Sequence changes in a helical minibinder against an aspartyl protease

The target is an aspartyl protease, or possibly one domain of it, with this sequence: MGFTTVEVSLHNPEKPAECRAVNLLADSGAMYSIIPRQILDDLRIKPRWRRKFSLANGQKIERDGSGALYRIGEYEGHAPVIFGEEGDHPILGVTALEAMGLQVDPVSQELKPTELLLL

The starting binder has 68 residues: SRAELIYFIRSYADALRILERFHREMKRRIALGLISPEGEEDADADFRALHELYSRGRERAKRELANQ

The predicted pose of the binder on its target:
Amino acid sequence: MGFTTVEVSLHNPEKPAECRAVNLLADSGAMYSIIPRQILDDLRIKPRWRRKFSLANGQKIERDGSGALYRIGEYEGHAPVIFGEEGDHPILGVTALEAMGLQVDPVSQELKPTELLLL
Amino acid sequence: SRAELIYFIRSYADALRILERFHREMKRRIALGLISPEGEEDADADFRALHELYSRGRERAKRELANQ
């Protein structure tokens, strides 16, 4: 199993002209993306909900969440985002991938348009 | 712009469809005993919050389009 890191352009849906590029590990096993808090704060993306997480050791933590616009080249879509704290690994989750119409190709381990993978 | 608002309306609708599908699949797997029901209440709360977030975003874009 390979790992794919991709550069994603993040935008505040309410201020889409501004953006920040961030490198994320594409993780088909994670539902939501985790983005460093500073990046989301710089984009003025406001927290809108809180999500509880269970860590591997059974510890429970909470993180802020919101929505963001994700773009990779010509592919874009709105998807949830989790505000990452220090120590969290930035990741691109499956809801963002699907919102952009992309999937991780299990053979090449590259991001591919979903319609190309159906053939 | 008008085209941008139409895009946002459709993009929010797509996001809602994705969230609904993942939520439905999680409930199905719990009912079949494939995953633990621990955390189901928190996942339901997440779904409700995100569904509301995107529904309001879609309605906001629709209102702005109507004011054009």

The site is mostly strands, with a helix and some loops alongside. The binder's first helix runs from target Glu76 and His78 to the helical patch around Val94 and Glu98. Its second lies across target Trp49 and Pro80, beside the basic Arg48, Arg51 and Lys52. All structures and binding outcomes here are computed predictions, and none comes from an assay. Each mutant is compared with the parent sequence, meaning the best design up to that point.

In silico, the D42K mutant's affinity declines relative to the parent sequence. Asp42, on the binder's second helix, forms a salt bridge with target Lys52. The mutant has no reliable pose, but lysine would presumably turn that attraction into repulsion.

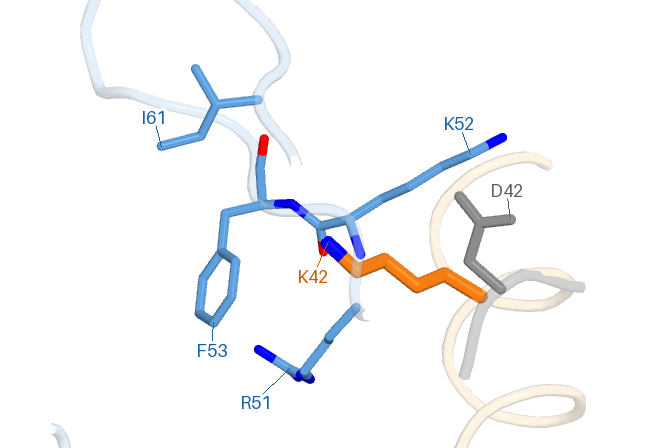
D42K laid onto the parent's pose, with the old side chain gray, the new one orange, and target residues including Arg51 and Lys52 blue. Dashes in these pictures mark polar contacts in a single prediction; some don't hold up in repeat predictions, and the text doesn't count them.

Y7Q is predicted to give a worse binder. Tyr7, on the first helix, rests against target Glu76 and hydrogen bonds to it. Glutamine can also donate a hydrogen bond, but may lack the reach and ring surface needed here. Its placement is uncertain.

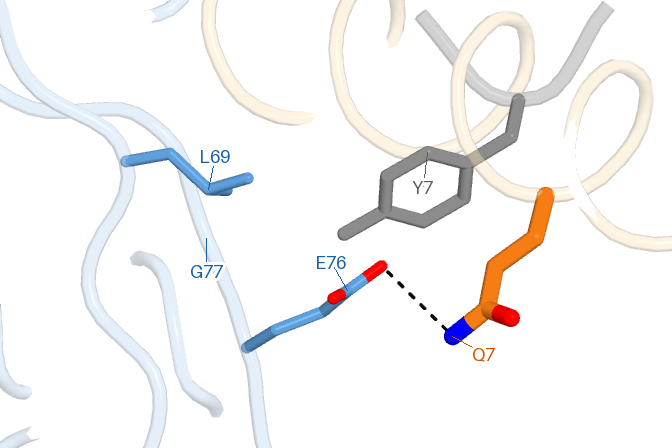
Y7Q beside target Leu69, Glu76 and Gly77.

If F8L+S11H is made, binding is likely to be poorer. Binder Phe8 and Ser11 both touch target His78, and Phe8 also meets Pro16. Losing one ring could loosen the packing and adding another could crowd it, but without a dependable structure neither mutation can be singled out.

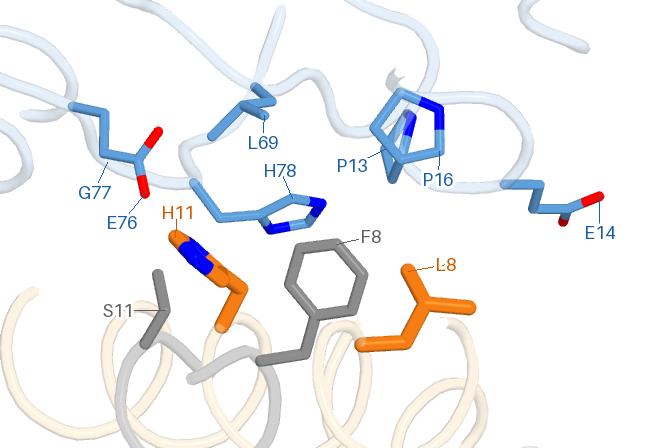
F8L+S11H near target Pro13, Pro16, Leu69 and His78.

There is reason to expect that R56E makes binding stronger. Neither side chain at this second-helix position holds a steady target contact, and binder Arg60 now sits near the like-charged target Arg48, so the contacts don't explain the gain. Less positive charge facing a basic surface may help. R56E joins the parent sequence.

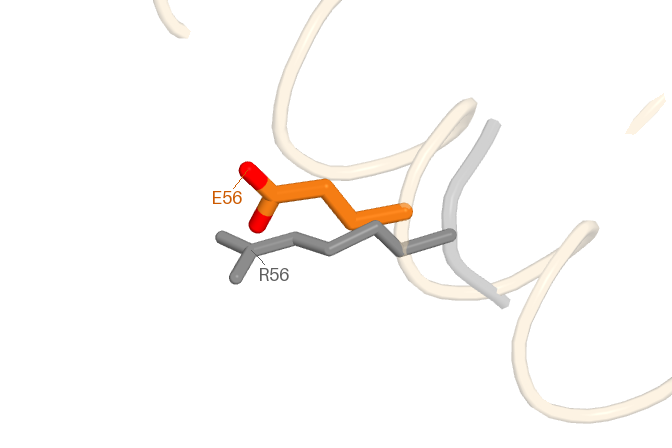
R56E, with no target residue close enough to be drawn.

Set against this new parent, D46M is computed to bind worse. Binder Asp46 hydrogen bonds to target Trp49 and pairs with Arg51, whereas methionine only leans on Tyr32 and Trp49. Elsewhere, binder Tyr12, Ala15 and Glu38 gain contacts while Ile18, Phe22 and Leu50 each lose some packing. The new contacts apparently don't repay what is lost.

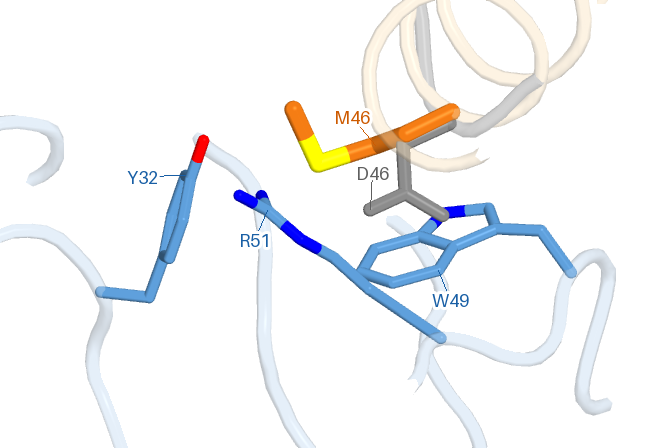
D46M by target Tyr32, Trp49 and Arg51, with the parent laid onto the mutant's pose.

Modelled affinity falls with F8A. In the current parent, binder Phe8 lies against target Pro13, while alanine makes no lasting contact. The salt bridge from binder Asp42 to target Lys52 reappears, but seemingly cannot make up for the missing ring.

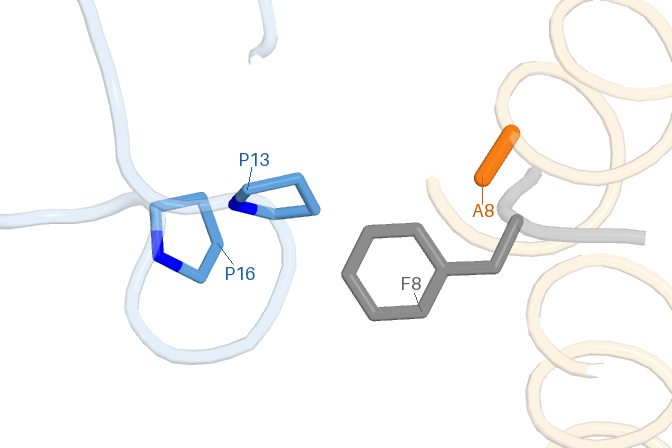
F8A facing target Pro13 and Pro16.

F22L is predicted to give a far worse binder. Phe22, on the first helix, nestles among target Met31, Val94, Thr95 and Glu98. No convincing complex emerges with leucine, which suggests that this patch needs a broad ring as well as hydrophobicity.

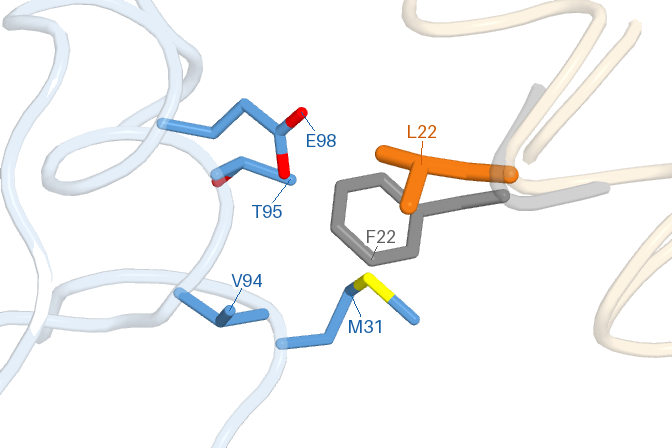
F22L laid onto the parent's pose, among target Met31, Val94, Thr95 and Glu98.

With R21L+L50V, binding is expected to be much poorer. Binder Arg21 forms a salt bridge with target Glu98, and binder Leu50 sits among target Tyr32, Trp49 and Pro80. The mutant cannot be placed reliably, and the lost charge, the shorter side chain at 50, or both could be responsible.

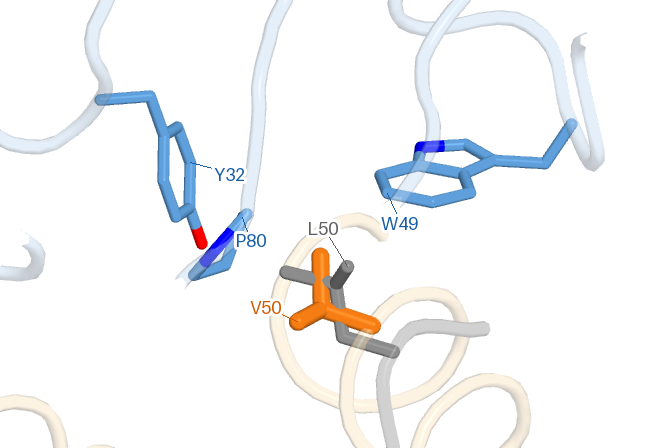
L50V among target Tyr32, Trp49 and Pro80.

There is reason to expect that L19E makes binding much weaker. Binder Leu19 only grazes target Tyr32 and Pro80, so lost contact hardly accounts for the drop. The mutant's pose is unresolved, but a charge beside this hydrophobic cluster could be costly to bury, or could disturb the binder's own fold.

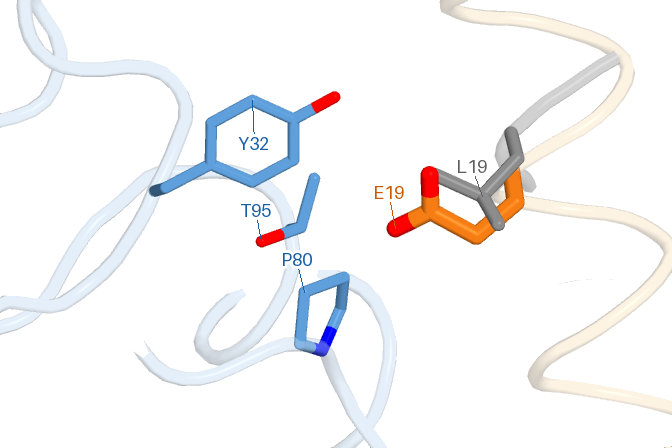
L19E near target Tyr32, Pro80 and Thr95.

Compared with the parent sequence, D46L is computed to bind far worse. Leucine is close to aspartate in shape, yet can offer neither the hydrogen bond to target Trp49 nor the salt bridge to Arg51. There is no trustworthy pose, but together with D46M this points to a need for the carboxylate.

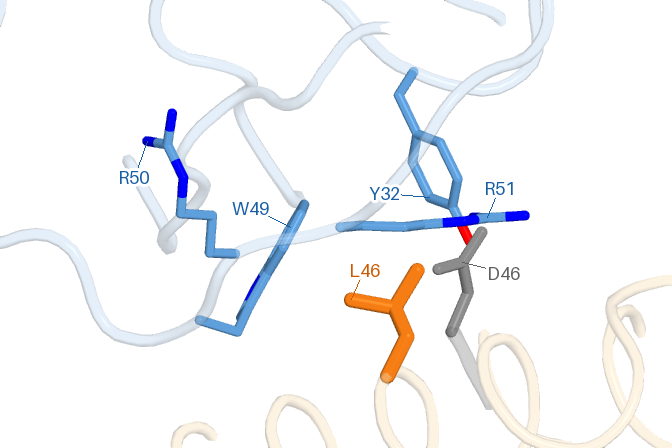
D46L beside target Tyr32, Trp49 and Arg51.

In silico, affinity drops sharply with Y7H+D46K. The parent's Tyr7 hydrogen bonds to target Glu76, and its Asp46 pairs with target Arg51. Histidine may fall short of the glutamate and lysine may repel the arginine, though the binding mode is unclear and the effects can't be separated.

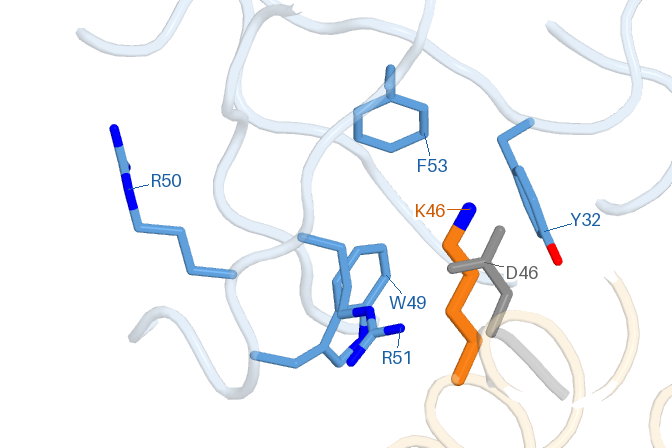
D46K near target Tyr32, Trp49, Arg51 and Phe53.

The prediction for R21I is a far worse binder. Isoleucine cannot replace binder Arg21's salt bridge to target Glu98, and its branched side chain suits a helix less well. No clear bound arrangement is found.

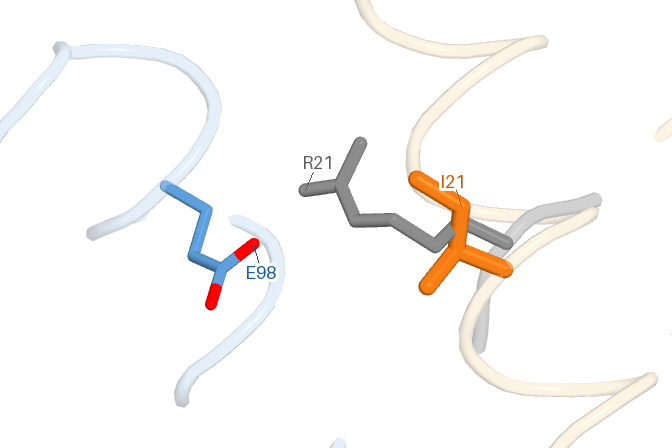
R21I opposite target Glu98.

If R21Y is made, predicted binding is far poorer. Tyrosine could in principle hydrogen bond to target Glu98, but this mutant also lacks a credible pose. Two quite different neutral replacements suggest that arginine's charge is what matters.

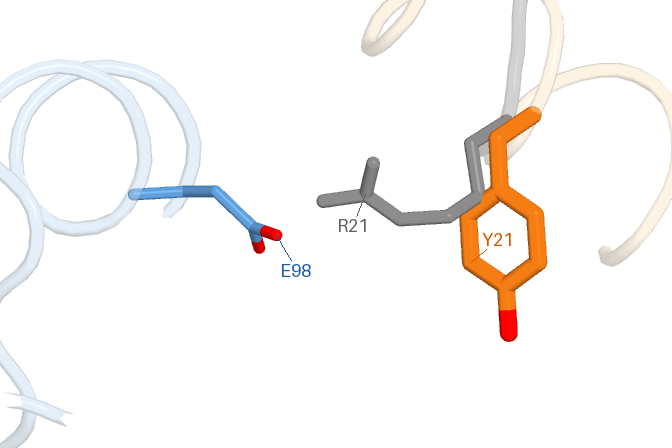
R21Y laid onto the parent's pose, next to target Glu98.

Y7R can be expected to strengthen binding. The hydrogen bond to target Glu76 becomes a salt bridge, which apparently outweighs having target Arg71 nearby. Binder Phe8 also reaches target Leu69, and binder Ser11 hydrogen bonds to the side chain and backbone of target His78, although Asp46 loses its packing against target Trp49. Y7R is carried forward with R56E.

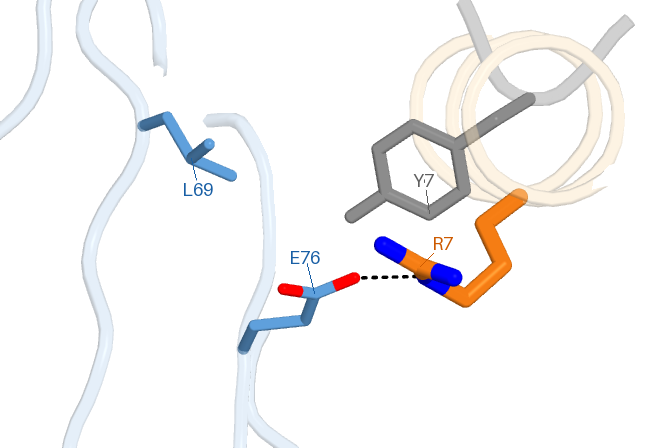
Y7R beside target Leu69 and Glu76.

Against the updated parent, L50F is computed to bind far worse. Binder Leu50 already fits among target Tyr32, Trp49 and Pro80, and phenylalanine is plausibly too bulky for that space. There is no firm pose to confirm a clash.

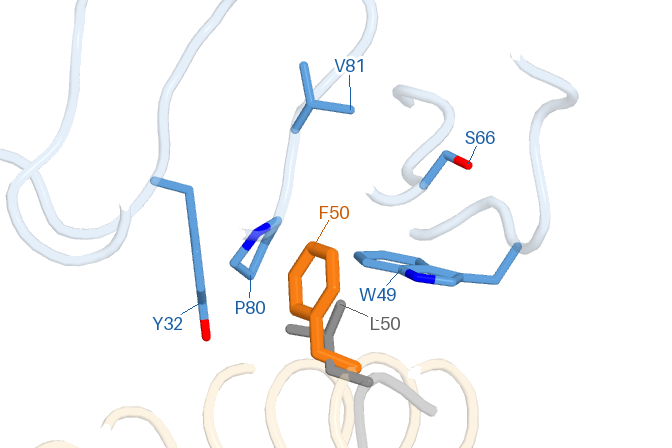
L50F among target Tyr32, Trp49, Ser66 and Pro80.

Modelled affinity improves greatly with D14R+Y54F. Binder Asp14 has no stable partner on the target, whereas Arg14 hydrogen bonds to the backbone of target Ala99. On the second helix, Phe54 gives up tyrosine's hydrogen bond to the target Ala79 backbone, but extends its packing from Ala79 and Pro80 to Gly67 and His78. Binder Asp46 settles back against target Trp49, and binder Arg60 meets target Glu14. Either mutation could drive the gain, and both are kept.

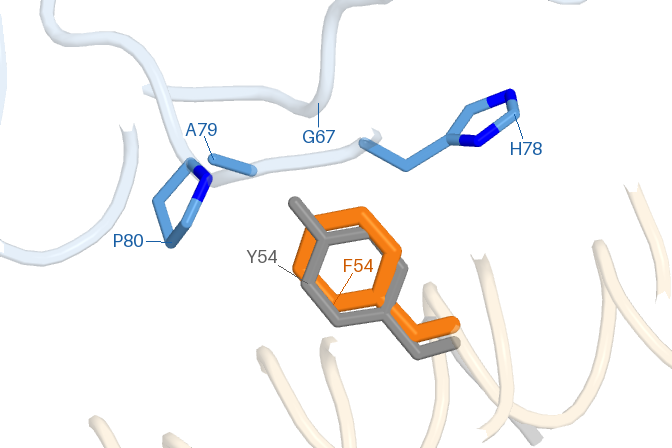
Y54F among target Gly67, His78, Ala79 and Pro80.

The best design overall is Y7R+D14R+Y54F+R56E, with this sequence: SRAELIRFIRSYARALRILERFHREMKRRIALGLISPEGEEDADADFRALHELFSEGRERAKRELANQ

It is predicted to bind far better than the start, with a confidently modelled interface. In this complex, binder Glu56 forms a salt bridge with target Arg48, and binder Arg60 forms another with target Glu14.

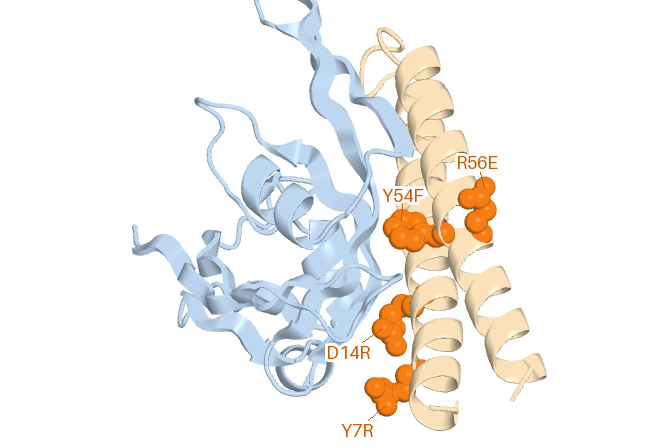
The final complex, with the target pale blue, the binder pale orange, and side chains that differ from the start as orange spheres.

For this target, the predictions favor a closely fitted hydrophobic center surrounded by complementary charges. On the binder, that means aromatic rings at 8, 22 and 54, leucine at 19 and 50, and perhaps a small hydrogen-bonding residue at 11. Arginines at 7 and 21 suit target Glu76 and Glu98, while acids at 42, 46 and 56 suit target Lys52, Arg51 and Arg48. Binder Arg14 and Phe54 are supported only as a pair. The predictions argue against shrinking Phe8 or Phe22, enlarging Leu50, putting an acid at 19, or giving up the native charge at 21, 42 or 46.